The target was a DNA alkylation repair protein from Candidatus Gottesmanbacteria.

Target sequence: MNIKFERDTLLGQLKSNSRVAVSKLRTIARNWVRENKEIDSKTFIELLDLLYSGPSREEKVLASMIVGLFPTHLVTLKEARLDLWLGQLAGWEEVDSVCDEIDIWFRADQKGREHLLRVWNRHSQIEKRRASLVVLCSSVSKDSSVYLADLSFECIDILKGETHAMITKAISWLLRSLIKYHKNEVEKYLKQNAATLPKIAVREVARKLETGKK

Starting minibinder sequence: MKFTKQQAKVILELLERKVKDSDSKEIKEKIAEMREVIESDDEDFPKDFDKIQLFFVDVLLNE

Computed backbone of the complex, before any changes:
């Protein structure tokens, strides 16, 4: 496989003068995967390294959509590779696109892979701090374990003093995700921490606790 | 390449969620057979990574 040719083929379907809809990006990614189902792990990593190192939002979102269609290659990735890719992202759209897919990577070895989330949680790059919260949103909605809830509250405690919307909205999202299996602990946490939590998180979590709605 | 039982379980959970509303009895039966192998004490879960990758990719592409 010529990975530069495959990158150029993917990019050739993107219009450079307008924002590309997520649905079109998904169609491009799925069509490419249909023609490349047998990609091996080494070539997969090389292609994704190339896409994630590109300058455009669309390349990085396409990369994440491709990653999600190869769960066998995804769950075997080393943490250093995911850390490299996440370091090249800018803004919530790129971060959330990869976090939507890597939940199964984390859940495949929660204890062994917790280290990366804790590194991200204290990282200087805001995208990595957001990712430490957003990956957990998916995990706590699927798994009722006290371990995941405790890890989630610890990660929120580290970041709750921040004011940037990428962090405050992610805190709200994770607390709301925790309600599914840990409603009483979320109620307790909200009461104990209302003065230190972001205002948007307090408001949105309280609303979901009252109505069951977002 | 050989997967751990936990890796296989989370992949199958993903596939089961993706096909929950599918009308394809054949795909659901194949996934159920793989789950039985994973949950058994026998280590005969797939010997050939390439065949497993194609199956997983095909399930995800169907929707």
């Amino acid at each position: 496989m010529n990975i530069k040719f495959e990158r150029d083929t993917l990019l050739g379907q993107l219009k450079s003068n307008s924002r590309v809809a997520v649905s079109k990006l998904r169609t491009i990614a799925r069509n490419w995967v249909r023609e490349n189902k047998e990609i091996d792990s080494k070539t997969f990593i090389e292609l994704l390294d190339l896409l994630y190192s590109g300058p455009s939002r669309e390349e990085k979102v396409l990369a994440s959509m491709i990653v999600g269609l190869f769960p066998t290659h995804l769950v075997t990735l080393k943490e250093a590779r995911l850390d490299l890719w996440l370091g090249q992202l800018a803004g919530w759209e790129e971060v959330d696109s990869v976090c939507d897919e890597i939940d199964i990577w984390f859940r495949a070895d929660q204890k062994g892979r917790e280290h990366l989330l804790r590194v991200w949680n204290r990282h200087s790059q805001i995208e990595k701090r957001r990712a430490s919260l957003v990956v957990l949103c998916s995990s706590v909605s699927k798994d009722s374990s006290v371990y995941l809830a405790d890890l989630s509250f610890e990660c929120i405690d580290i970041l709750k003093g921040e004011t940037h919307a990428m962090i405050t909205k992610a805190i709200s999202w994770l607390l709301r995700s925790l309600i599914k299996y840990h409603k009483n602990e979320v109620e307790k946490y909200l009461k104990q921490n209302a003065a230190t939590l972001p205002k948007i998180a307090v408001r949105e979590v309280a609303r979901k606790l009252e109505t069951g709605k977002k | 390449m050989k997967f751990t039982k936990q890796q296989a379980k989370v992949i199958l959970e993903l596939l089961e969620r993706k096909v929950k509303d599918s009308d394809s009895k054949e795909i659901k039966e194949k996934i159920a057979e793989m789950r039985e192998v994973i949950e058994s004490d026998d280590e005969d879960f797939p010997k050939d990574f390439d065949k497993i990758q194609l199956f997983f990719v095909d399930v995800l592409l169907n929707e």

All structures and changes in binding were predicted computationally, and none was confirmed by measurement.

The edit set L54H+V57D was predicted to underperform the starting sequence, its parent. In binder helix 3, Val57 had packed against target Lys37 and Phe70, whereas Asp57 kept only the lysine. His54 merely grazed target Glu38, where leucine had rested on both Lys37 and Glu38. A carboxylate probably suited the aromatic surface poorly, although either edit could have contributed.

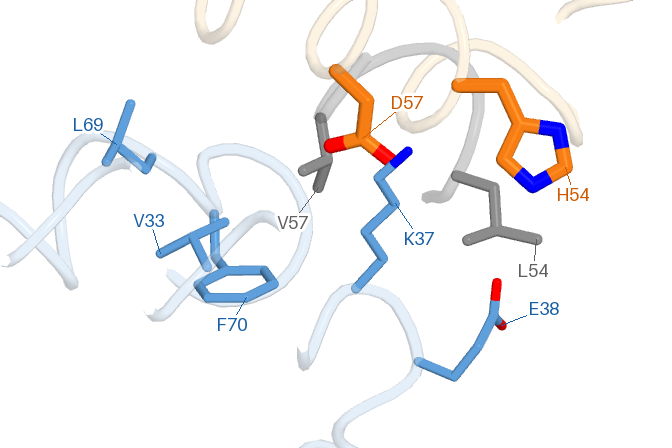
V57D and L54H near target Lys37, Glu38 and Phe70, with old side chains gray, new ones orange and target residues blue. Dashes in these pictures mark polar contacts in a single prediction; the text goes by what most predictions agree on, which may be fewer bonds.

The Q7I+F49W+L60Q mutant was expected to bind less avidly than the parent sequence. Ile7, in binder helix 1, could not reproduce glutamine's hydrogen bond to the backbone of target Val75, and Trp49 kept target Thr72 but lost His73. Gln60 preserved leucine's contacts and added a hydrogen bond to the backbone of target Gly68, apparently too little to compensate.

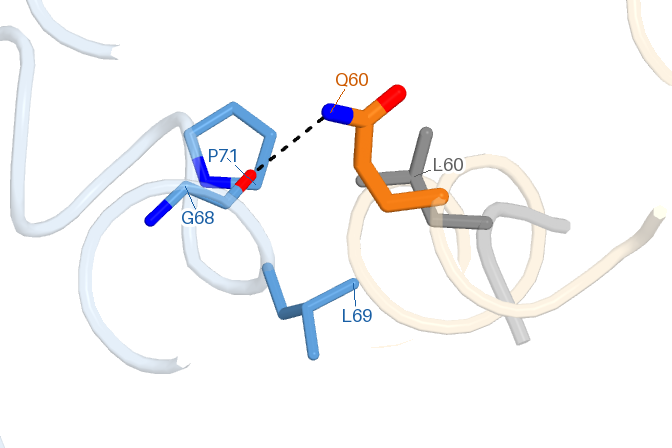
L60Q beside target Gly68, Leu69 and Pro71.

Given Q6E+V10Y+I11T, predicted binding dropped sharply. Binder Val10 had lain against target Ile104, Arg107 and Ala108, but the bulkier tyrosine reached only Ala108. Thr11 kept target Pro71 while exchanging Thr72 and Val75 for Ile104, and Glu6 lost glutamine's hold on target Arg107 and Ala108. Together the edits seemed to loosen helix 1.

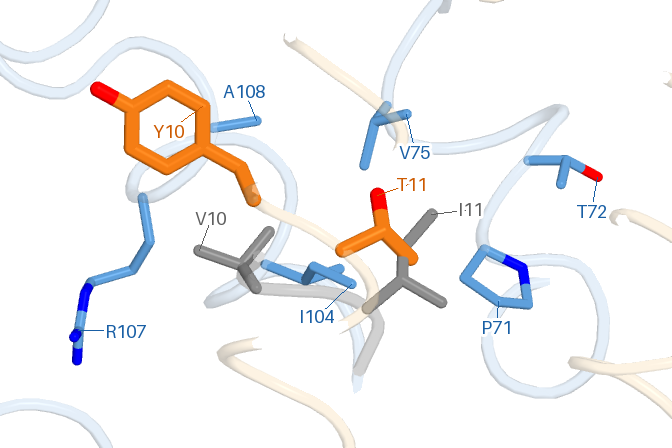
V10Y and I11T among target Pro71, Val75, Ile104, Arg107 and Ala108.

With F49L+L60I, the candidate ranked below the parent sequence in predicted binding. Leu49 gave up the ring's packing against target Thr72 and His73, while Ile60 retained a backbone hydrogen bond to target Arg30 but left Leu69 and Pro71. Both replacements were hydrophobic, which suggested that side-chain shape also mattered.

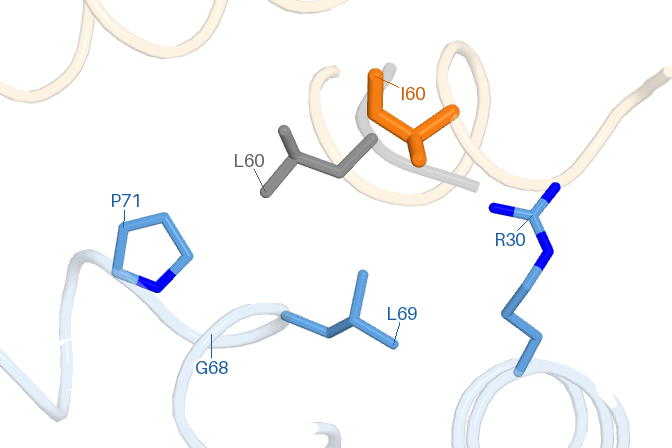
L60I near target Arg30, Leu69 and Pro71.

Introducing Q53Y+L54Y greatly weakened modelled binding. Binder Gln53 had hydrogen-bonded to target Thr72 and His73 and to the loop backbone at Lys37 and Ile39. Tyr53 instead bonded to the backbone of target Leu69 and lay against Pro71 and Thr72, while Tyr54 kept target Glu38 but lost Lys37. Losing the polar bridge between the target's loop and helix was a plausible cause.

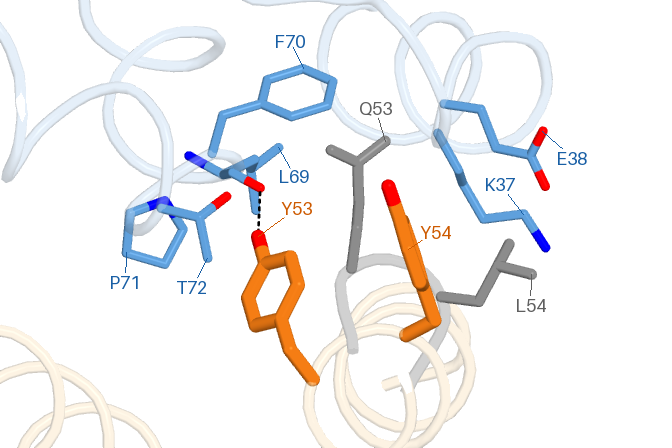
Q53Y and L54Y near target Lys37, Glu38, Leu69 and Thr72, with the old binder laid onto the new pose.

The pair I11F+L60D was predicted to fall far short of the parent sequence. The candidate could not be placed reliably on the target, so its contacts were unknown. Binder Ile11 and Leu60 had both touched target Pro71, and a larger ring and a charge may have been poorly tolerated around this nonpolar residue.

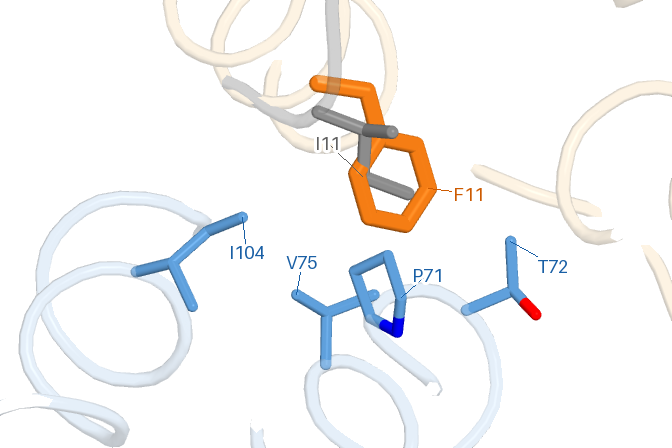
I11F with target Pro71, Thr72, Val75 and Ile104.

The Q7E+I11E mutant was expected to bind far less avidly than the parent sequence, and it too lacked a dependable pose. Glutamate at binder position 7 could not donate glutamine's hydrogen bond to target Val75. At position 11 it would bring charge to the patch of target Pro71, Thr72 and Val75 that isoleucine had covered, probably at a high desolvation cost.

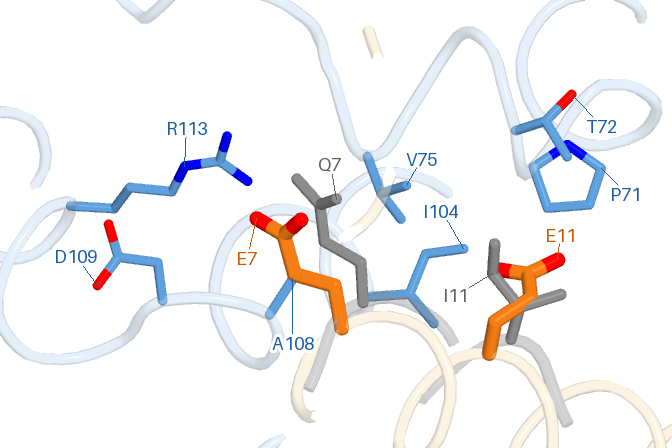
I11E and Q7E near target Pro71, Thr72 and Val75, with the variant laid onto the earlier design's pose.

Given L14H+L61V, predicted binding rose. His14 in binder helix 1 packed against target Ile104, whereas leucine had touched Pro71. Near the end of helix 3, the smaller Val61 retained target Val33, Arg34 and Leu69 but left Arg30, and its backbone hydrogen bond moved to Arg34. Either residue may have fitted better, even though binder Gln6 lost its contacts. Both edits were carried forward in the new parent sequence.

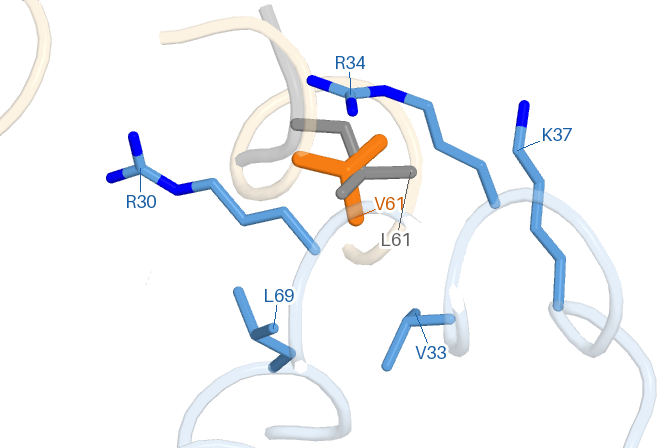
L61V beside target Arg30, Val33, Arg34 and Leu69.

With L54F+F56H+D58N, the candidate was predicted to rank far below its new parent. Asn58 reduced aspartate's salt bridge with target Lys37 to a hydrogen bond, and His56 touched target Thr72 in place of Pro71. Phe54 added contact with target Glu38, but the loss of charge pairing and nonpolar packing presumably outweighed it.

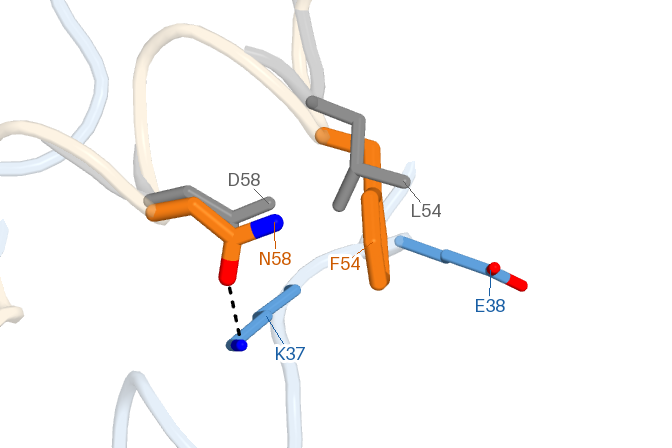
L54F and D58N beside target Lys37 and Glu38.

The edits E13M+R17M+L54V markedly weakened computed binding. Met13 lost glutamate's salt bridge to target Arg107, while Met17 still touched target Lys142 and Val54 met target Lys37 and Glu38. The salt bridge was the most visible loss, but these contacts did not establish why the decline was so large.

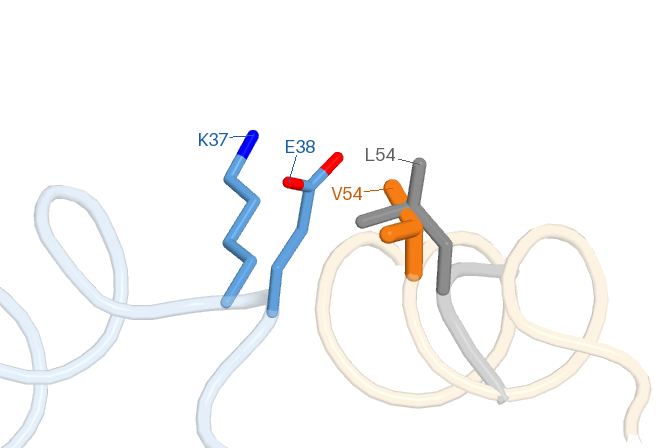
L54V beside target Lys37 and Glu38.

The set L54Q+E63N was predicted roughly to match the parent sequence and was not retained. Gln54 only brushed target Lys37, against which leucine had packed, and the terminal Asn63 gave up a salt bridge to target Arg30. These contacts may have been dispensable, or offset by renewed hydrogen bonds from binder Gln53 to the target loop.

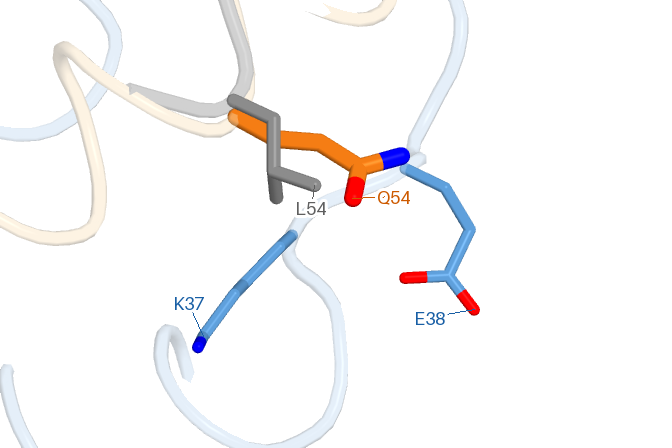
L54Q near target Lys37 and Glu38.

The H14S+V57I mutant was expected to bind less avidly than the parent sequence. Ser14 still touched target Ile104, and Ile57 added target Val33 to Lys37 and Phe70, so the local contacts did not explain the decline. Losses elsewhere, including the hydrogen bond from binder Gln7 to target Val75, may have contributed.

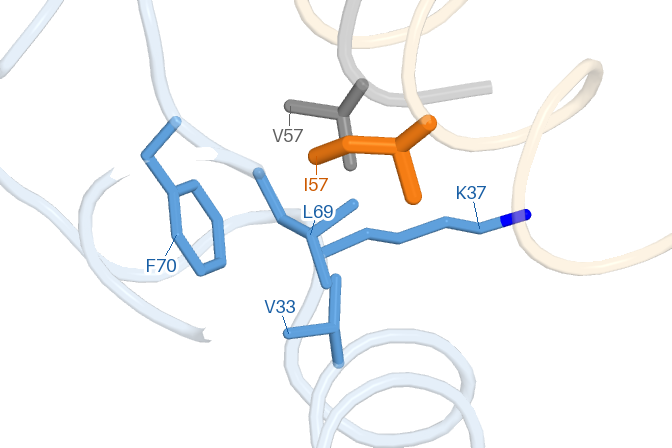
V57I among target Val33, Lys37, Leu69 and Phe70.

Given Q7Y+I11Y+V57F, predicted binding fell steeply, and no reliable arrangement of the complex emerged. In the parent sequence, Gln7 and Ile11 had met target Val75, and Val57 had met target Lys37 and Phe70. Aromatic rings may have been too bulky for these sites.

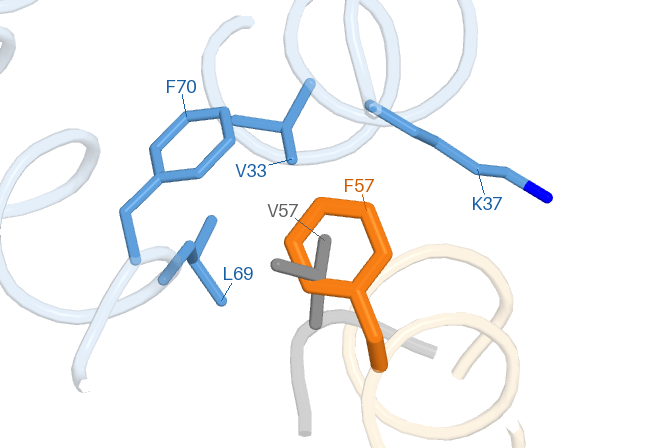
V57F with target Val33, Lys37, Leu69 and Phe70.

With D58I+L60F+V61I, the candidate ranked far below the parent sequence in modelled binding. Ile58 lost the salt bridge to target Lys37, Phe60 left target Leu69 and Pro71, and Ile61 only skimmed target Arg30 and Arg34. The pose also shifted, suggesting that the end of helix 3 no longer fitted.

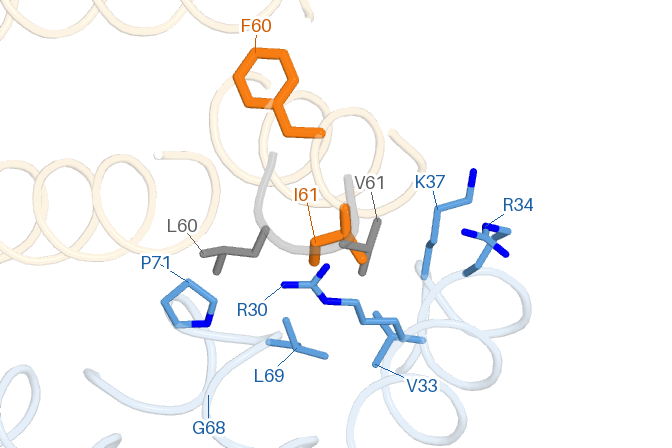
V61I and L60F near target Arg30, Arg34, Leu69 and Pro71.

Introducing Q7M+E13A+Q53H strengthened predicted binding. Met7 traded a hydrogen bond for broader packing across target Val75 and Thr76. Binder Gln53 had only rested against target Thr72 in the parent sequence, whereas His53 hydrogen-bonded to Thr72 and the Lys37 backbone and packed against Phe70 and His73. Its compact polar ring plausibly suited this mixed surface. Ala13 lost the salt bridge to target Arg107, which therefore appeared dispensable in this combination. All three edits were carried forward.

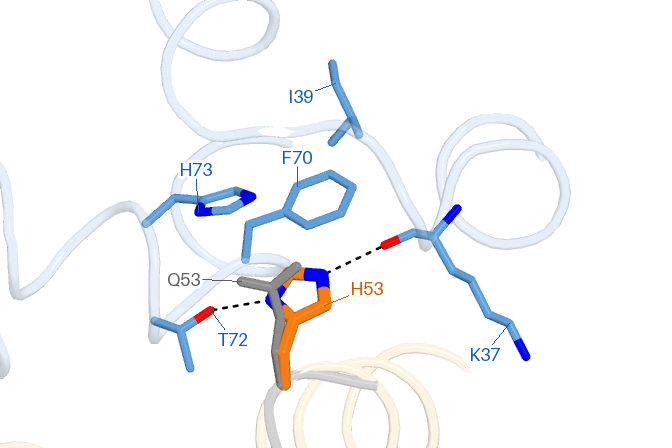
Q53H among target Lys37, Phe70, Thr72 and His73.

The pair R17P+N62A was predicted to underperform this updated parent. Pro17 removed a positive charge from near target Arg107 and Lys142 but also lost the packing against Lys142, and Ala62 gave up a faint contact with target Arg34. Proline, lacking a backbone amide hydrogen, may also have disturbed helix 1.

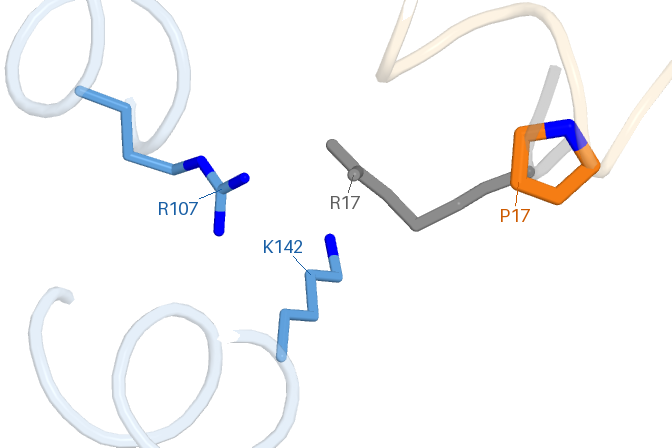
R17P near target Arg107 and Lys142.

The best design overall carried Q7M+E13A+L14H+Q53H+L61V. It was predicted to bind far better than the starting sequence, with a confidently modelled interface.

Final sequence: MKFTKQMAKVILAHLERKVKDSDSKEIKEKIAEMREVIESDDEDFPKDFDKIHLFFVDVLVNE

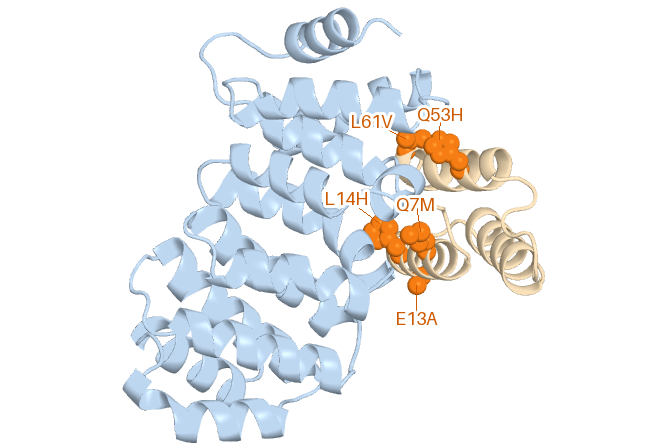
The final complex, with the target pale blue, the binder pale orange and side chains differing from the start as orange spheres.

The predictions favored a binder that laid helices 1 and 3 around the target stretch from Leu69 to Thr76. In helix 1, this meant aliphatic Val10 and Ile11, with Met7 against target Val75 and Thr76 and His14 against target Ile104. In helix 3, it meant a hydrogen-bonding His53 between the target's loop and helix, aromatic Phe49 and Phe56 at target Thr72, small nonpolar Val57 and Val61, Leu60 on target Leu69 and Pro71, and an acidic Asp58 facing target Lys37. Because edits always came in groups, each positional preference remained an inference. The predictions disfavored combinations that put charge or aromatic bulk at binder positions 11, 57 or 60, placed tyrosine at 10 or 53, removed the charge at 58, or introduced proline into helix 1.